The target is a TfoX/Sxy family protein from a Chloroflexota bacterium.

Target sequence: MDRPSVSEAARRAYDTIADRLVADGAARGQMMGMPTLYIGGKAFVGLFGDAMVFKLDGDAHTDALGLPGAALFDPSGRGRPMKAWVQVPLQAASGWPQLADEALLTARTSPASRSSRATR

Starting binder sequence: SEEEEYERFLKEVAQEPGGNNPFEIAKEVYERFPERPKEKEIREAIVEYVMKNMGFSREQARKDVQALFDMMKDDQ

Here is the predicted structure of the unmutated complex.
Amino acid sequence: MDRPSVSEAARRAYDTIADRLVADGAARGQMMGMPTLYIGGKAFVGLFGDAMVFKLDGDAHTDALGLPGAALFDPSGRGRPMKAWVQVPLQAASGWPQLADEALLTARTSPASRSSRATR
Amino acid sequence: SEEEEYERFLKEVAQEPGGNNPFEIAKEVYERFPERPKEKEIREAIVEYVMKNMGFSREQARKDVQALFDMMKDDQ
């Protein structure tokens, strides 16, 4: 009677979400071994260890940080976290589907400025 | 010189076994060299590292490195 490992449970939940978002126009990929979803060539959701990470703004960002064990995404582990990315651990995975939808909406509604595309 | 500091940094990163996380490398680049005129060269050094240590093709490594740097740049 083996329970799925924490990584297996997290990966399964991520994959279910990823399938749904890909059907809605996102692209699956990876970033240095981290499973990652892209829209318009930009990352907006990923699976980091046993947690999902979400690029968010506004109320969605604030609400995500309020979930149990949530914190700003600190991939280096050196206390210099990403500002827009929130890491939400498996213990709060019931919130992952909604946060993924919010992250996709954020990525689609953020204006891609001409200057960011022109690399200035 | 800036070029000497930069190359020393790359050497340090290459010599830290088990600590060579591409996210850490990209973040450190933007923290230590925020006006770095040779960003293309550090991107290629990370590409070579990833090919060697993670078994990526050059094409896949370049895609991943570009996406990583775009993520860091957008967050600054």

All structures and changes in binding described here are computed predictions, not experimental observations.

What happens with isoleucine in place of Glu41, in the binder's third helix, and asparagine in place of Asp75, in its fourth? The variant comes out far behind the starting design in the prediction. Glu41 has no stable contact, whereas Asp75 rests against the target's Met82 and Lys83 and hydrogen-bonds to the backbone of Lys83 and Ala84. The variant cannot be placed reliably, and although Asp75 seems the likelier loss, the pair leaves the blame unsettled.

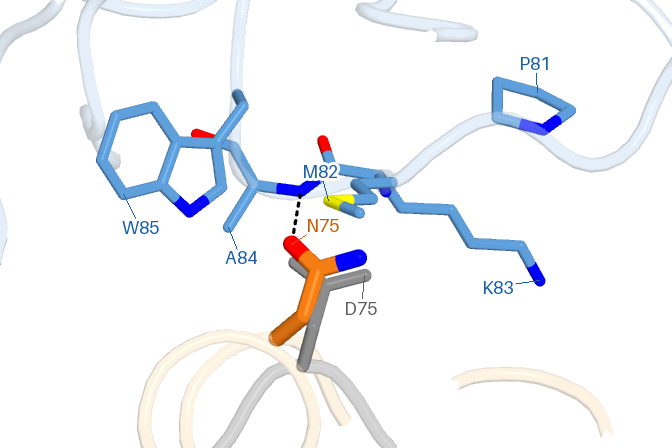
Asparagine (orange) in place of Asp75 (gray), with the target's Pro81 through Trp85 in blue. Here and below, any dashes link polar atoms that lie close in one sampled model; only those that persist from model to model count as bonds in the text.

What about valine in place of Asp75, on its own? The calculation strongly disfavors it and finds no dependable binding arrangement. A carboxylate can accept hydrogen bonds from backbone NH groups and valine's side chain cannot, so the binder probably loses its hold on the target loop at Lys83 and Ala84.

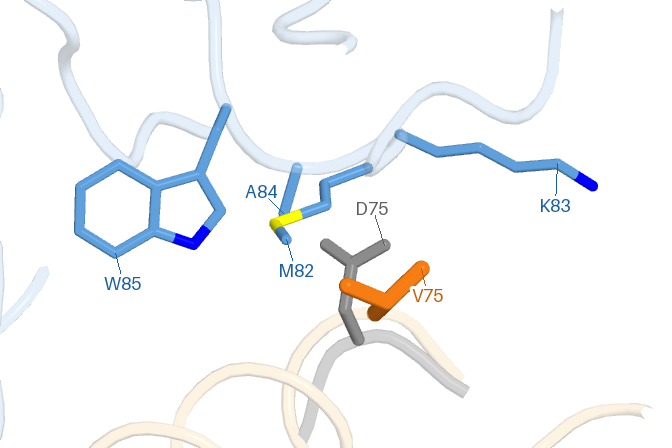
Valine in place of Asp75, beside the target's Met82, Lys83, Ala84 and Trp85.

How does phenylalanine in place of Glu31, in the binder's second helix, fare? It comes out level with the incumbent, still the starting design, and is not kept. A salt bridge to the target's Arg80 becomes packing against the same residue, while several other contacts shift. Arginine pairs well with both acids and aromatic rings, so this may be an even trade.

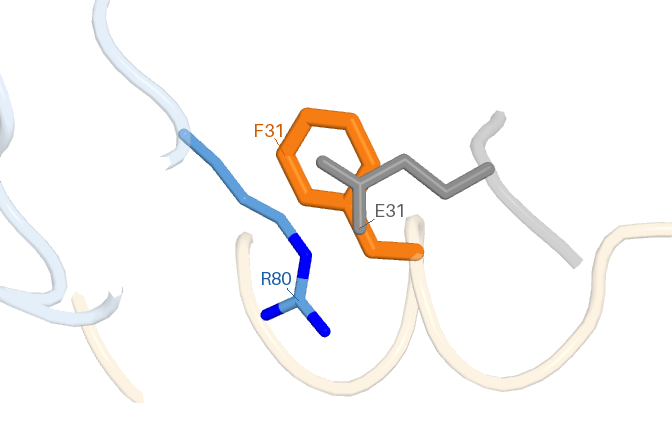
Phenylalanine in place of Glu31, with the target's Arg80.

And arginine in place of Glu28, a turn earlier on that helix? The prediction hardly moves, and the incumbent stays. Glu28 only grazes the target's Arg78, and the new arginine puts a positive charge near the target's Arg80. Any repulsion may be offset by new contacts from the binder's Pro17 and Phe56 to the target's Arg78 and Met32, respectively.

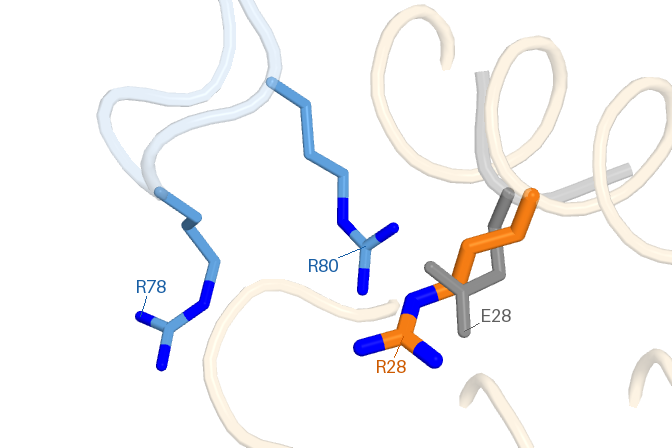
Arginine in place of Glu28, near the target's Arg78 and Arg80.

What if arginine in place of Glu28 comes with tryptophan in place of Ala67, in the fourth helix? This pair is computed to be unfavorable, and its position on the target is uncertain. Since the arginine alone is neutral, suspicion falls on the tryptophan. Ala67 lies against the target's Tyr38, where a large double ring may not fit.

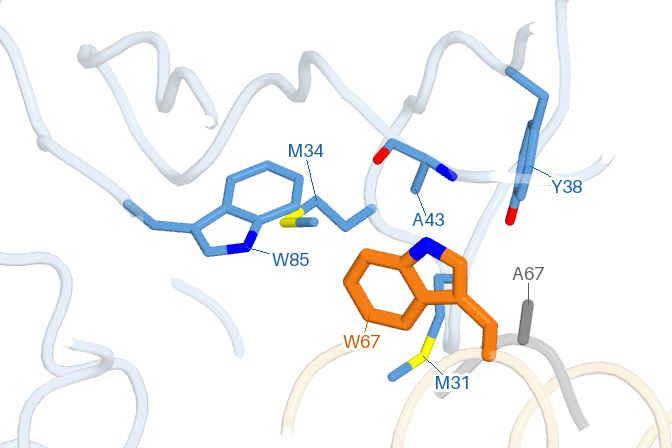
Tryptophan in place of Ala67, among the target's Met31, Met34, Tyr38, Ala43 and Trp85.

What follows from tryptophan in place of Met71 and leucine in place of Met72, farther along the fourth helix? The variant falls behind in the prediction, with no trustworthy pose. Met71 nestles against the target's Met31, Met82 and Trp85, and the binder's Met72 also touches Met82. Flexible methionines may follow this hydrophobic surface better than rigid or branched replacements, though neither mutation is tested alone.

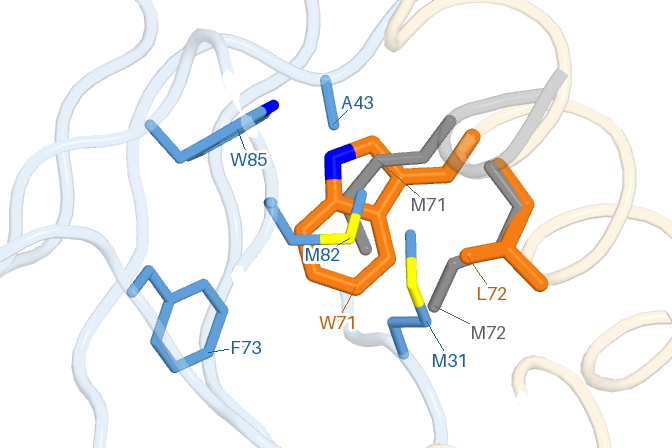
Tryptophan in place of Met71 and leucine in place of Met72, near the target's Met31, Met82 and Trp85.

How does tryptophan in place of Asp75 compare? It comes out far behind in the prediction and has no reliable placement. The ring offers more surface for the target's Met82 but cannot accept hydrogen bonds as aspartate does. Every variant that removes this carboxylate does badly, suggesting that its bonds to the target backbone act as an anchor.

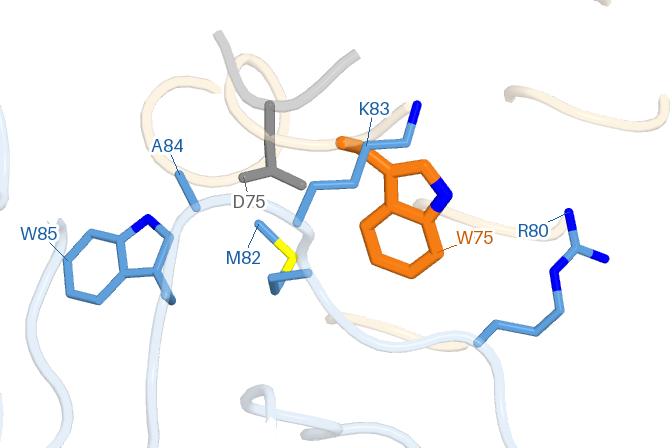
Tryptophan in place of Asp75, laid onto the earlier design's pose, with the target's Arg80 and Met82 through Trp85.

What about glutamate in place of Phe23, in the second helix, with serine in place of Asp74, in the fourth? The combination is computed to be highly unfavorable, leaving the complex poorly defined. Phe23 sits against the target's Met31, Met34 and Pro75, a nonpolar patch ill suited to a charge. Asp74 forms salt bridges with the target's Lys42 and Lys55, which serine cannot replace. Either loss could be responsible.

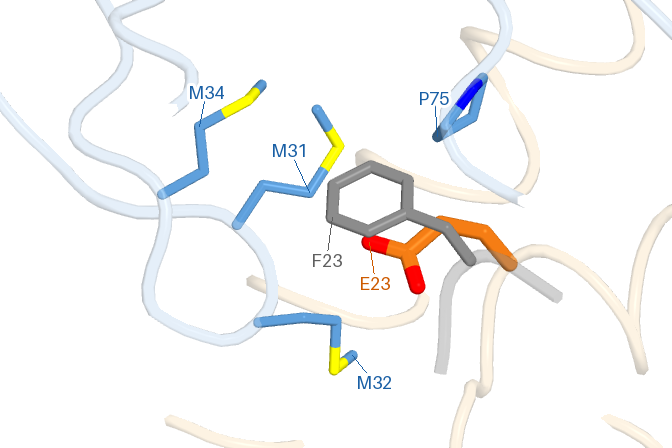
Glutamate in place of Phe23, facing the target's Met31, Met32, Met34 and Pro75.

Where does tyrosine in place of Glu28 land? The calculation has no real preference, so the starting design remains. A glancing contact with the target's Arg78 gives way to no lasting contact at all. With arginine also tolerated, this binder position appears peripheral.

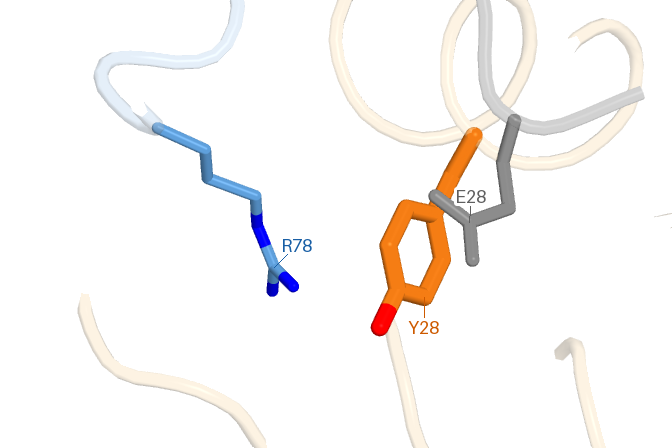
Tyrosine in place of Glu28, with the target's Arg78.

What does glutamate in place of Lys73, in the fourth helix, do? It comes out ahead in the prediction and becomes the incumbent. Neither side chain holds a contact with the target, so direct contacts do not explain the gain. Elsewhere, the binder's Lys27 gains a hydrogen bond to the target's Arg80 backbone, and Phe23 leaves the target's Met34. Possibly a more negative binder suits a site rich in lysine and arginine.

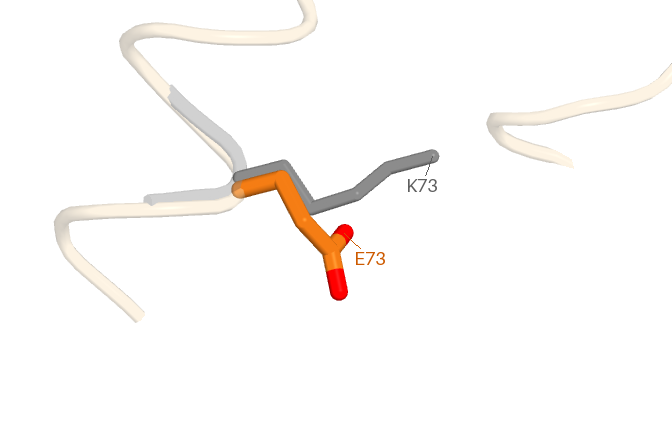
Glutamate in place of Lys73, with no target residue near enough to draw.

With Glu73 carried forward, how does tyrosine in place of Asp64 fare? It is heavily disfavored by the calculation, which settles on no clear pose. Asp64, also in the fourth helix, touches the target's Met32 and hydrogen-bonds to its backbone. A bulky ring probably cannot reproduce that short polar link.

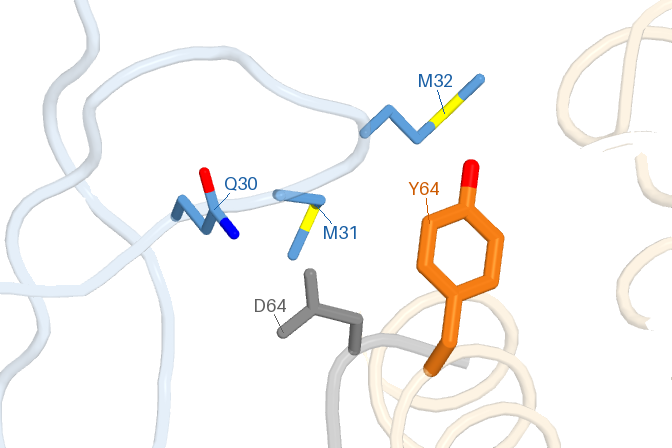
Tyrosine in place of Asp64, beside the target's Gln30, Met31 and Met32.

What of tyrosine in place of Glu24, in the second helix, and histidine in place of Phe56, in a loop? The calculation disfavors this variant. In the incumbent, Glu24 forms salt bridges with the target's Arg78 and Arg80; tyrosine touches Ser76 and hydrogen-bonds to Arg78 but gives up the charge pairing. Histidine loses Phe56's faint contact with the target's Gly33, and the binder's Asp64 loses its bond to the target backbone. Any of these could contribute.

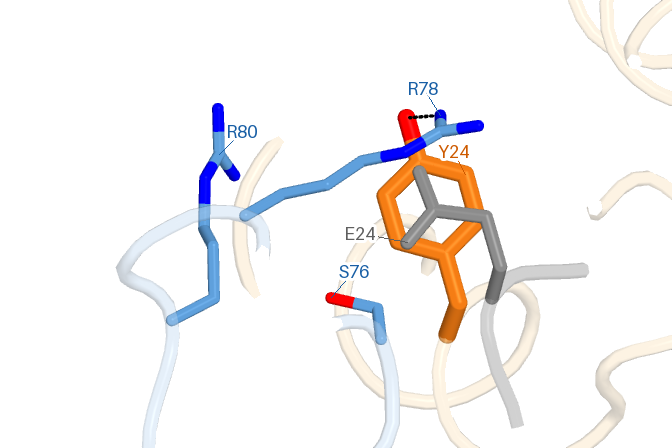
Tyrosine in place of Glu24, with the target's Ser76, Arg78 and Arg80.

What happens with aspartate in place of Glu31 and glutamate in place of Asp74? The predicted result is essentially a tie, and the pair is not kept. Asp31 still pairs with the target's Arg80, while Glu74 bridges to the target's Lys55 but not Lys42. Both charges survive, and the long, flexible partners may accommodate the altered reach.

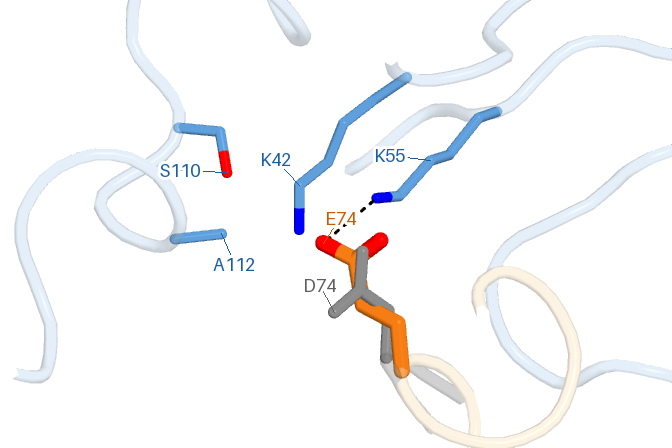
Glutamate in place of Asp74, near the target's Lys42, Lys55, Ser110 and Ala112.

And glutamate in place of Asp74 together with glutamine in place of Lys27, in the second helix? This variant is favored by the calculation, and both mutations carry forward. Gln27 keeps lysine's packing and backbone hydrogen bond at the target's Arg80 and adds a hydrogen bond to Ser76, while removing a positive charge beside that arginine. Glu74 here reaches both Lys42 and Lys55 on the target. Glutamine is a plausible source of the gain, but no variant isolates it.

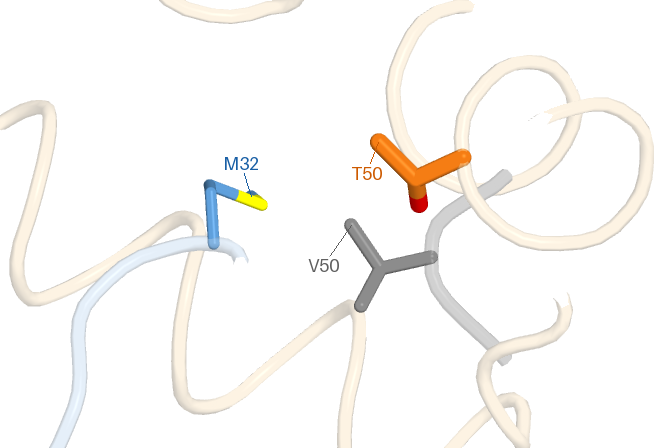
Threonine in place of Val50, with the target's Met32.

Wait: the figure just above belongs to a variant that comes before the glutamine one, so it is compared with the incumbent carrying only Glu73. How do threonine in place of Val50, in the third helix, and leucine in place of Val65, in the fourth, fare there? They come out behind in the prediction and are dropped. Both positions touch the target's Met32 before and after, so the contacts give no clear reason; a polar hydroxyl or a changed shape may spoil the fit.

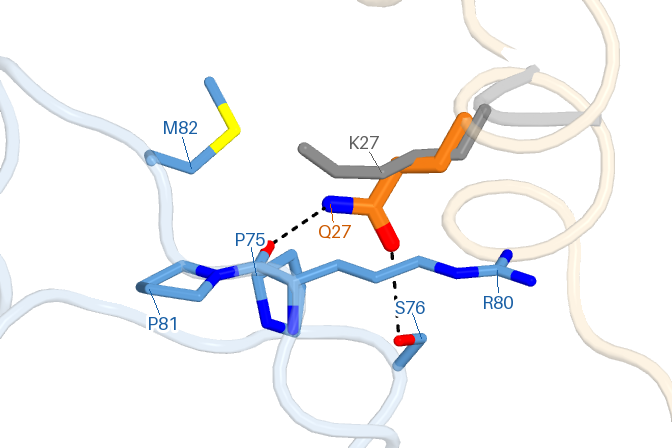
Glutamine in place of Lys27, with the target's Pro75, Ser76, Arg80, Pro81 and Met82.

On the incumbent with Gln27, Glu73 and Glu74, what do isoleucine in place of Val50 and threonine in place of Ala67 do? The pair is computed to be favorable and is kept. Ile50 stays against the target's Met32, perhaps filling space better, while position 67 shifts from the target's Tyr38 to Met31. The binder's Phe56 and Gln60 gain contacts with the target's Gly33 and Gln30, although Val65 and Leu68 leave Met32 and Asp75 trades its Ala84 bond for another to Lys83. The credit cannot be divided.

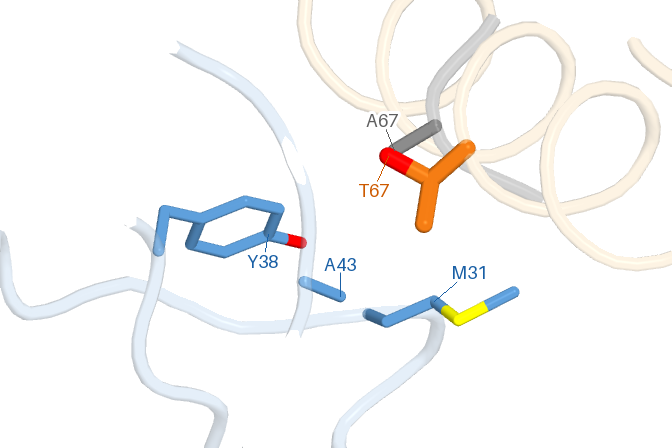
Threonine in place of Ala67, with the target's Met31, Tyr38 and Ala43.

What about leucine in place of Phe23? It finishes far behind the new incumbent in the prediction. Phenylalanine spans the target's Met31, Met32 and Pro75, whereas leucine reaches only Pro75. Hydrophobicity alone seems insufficient, and the ring's breadth probably matters.

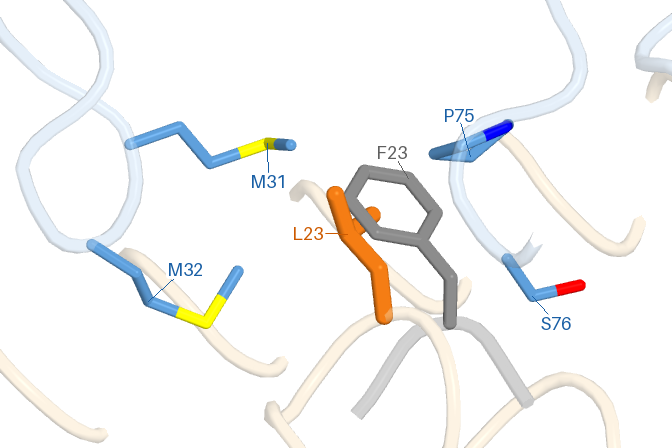
Leucine in place of Phe23, with the target's Met31, Met32, Pro75 and Ser76.

How do tryptophan in place of Tyr30, in the second helix, and glutamate in place of Pro34, in the following loop, fare? The calculation strongly disfavors them. Neither position has a persistent target contact before or after, yet the binder's Phe23, Phe56 and Gln60 lose contacts with the target's Met32, Gly33 and Gln30, respectively. Some other contacts return, and the effect is presumably indirect.

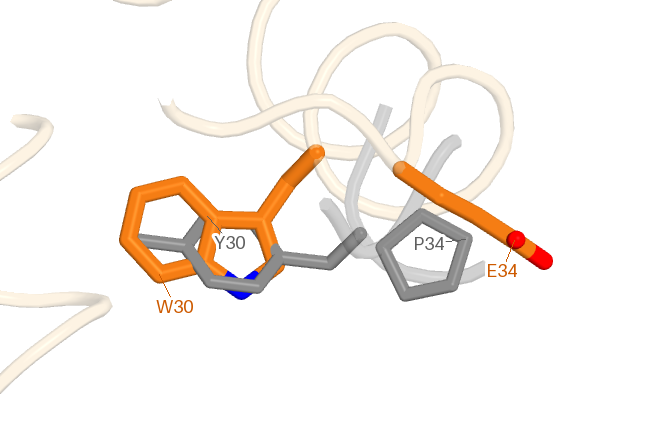
Tryptophan in place of Tyr30 and glutamate in place of Pro34, with no target residue near enough to draw.

And glutamate in place of Pro34 alone? It too is computed to be highly unfavorable, with no dependable pose, so this mutation suffices for a large loss. Direct contacts offer no explanation. Proline restricts the backbone and may hold the loop in a shape that aligns the binder's helices.

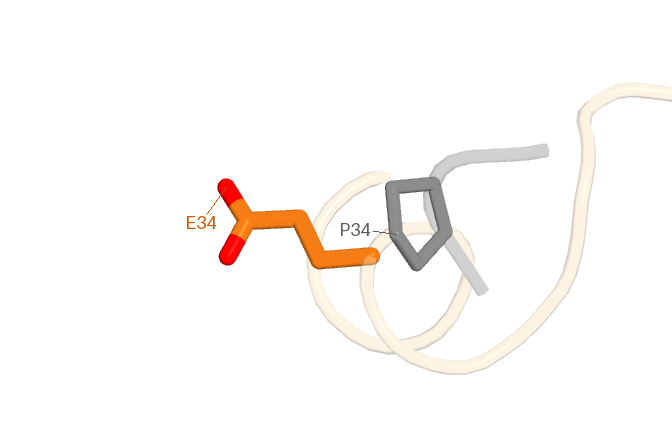
Glutamate in place of Pro34, with no target residue within drawing distance.

The best design overall carries Gln27, Ile50, Thr67, Glu73 and Glu74. It comes out far ahead of the start in the prediction, with a confidently modelled interface.

Final binder sequence: SEEEEYERFLKEVAQEPGGNNPFEIAQEVYERFPERPKEKEIREAIVEYIMKNMGFSREQARKDVQTLFDMMEEDQ

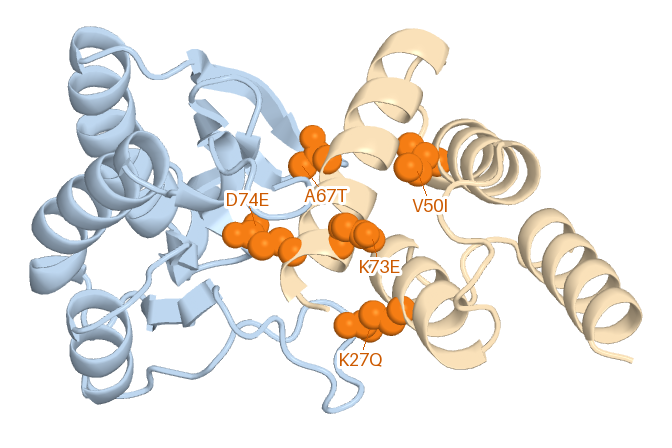
The final complex, with the target pale blue, the binder pale orange and the side chains that differ from the start as orange spheres.

What, then, does this target want? The predictions favor hydrophobic cover for its Met31, Met32 and Met82, supplied by an aromatic ring at binder position 23, a nonpolar side chain at 50 and methionines at 71 and 72. They favor keeping the binder's Asp64 and Asp75, which hydrogen-bond to the target backbone. Around this core, acids at binder positions 24, 31, 70 and 74 meet the target's arginines and lysines, alongside neutral Gln27 and outlying Glu73, though positions 28 and 31 tolerate change. The calculations argue against replacing either anchoring aspartate, shrinking Phe23, putting great bulk at 67, or losing the binder's Pro34, which matters without any steady contact of its own.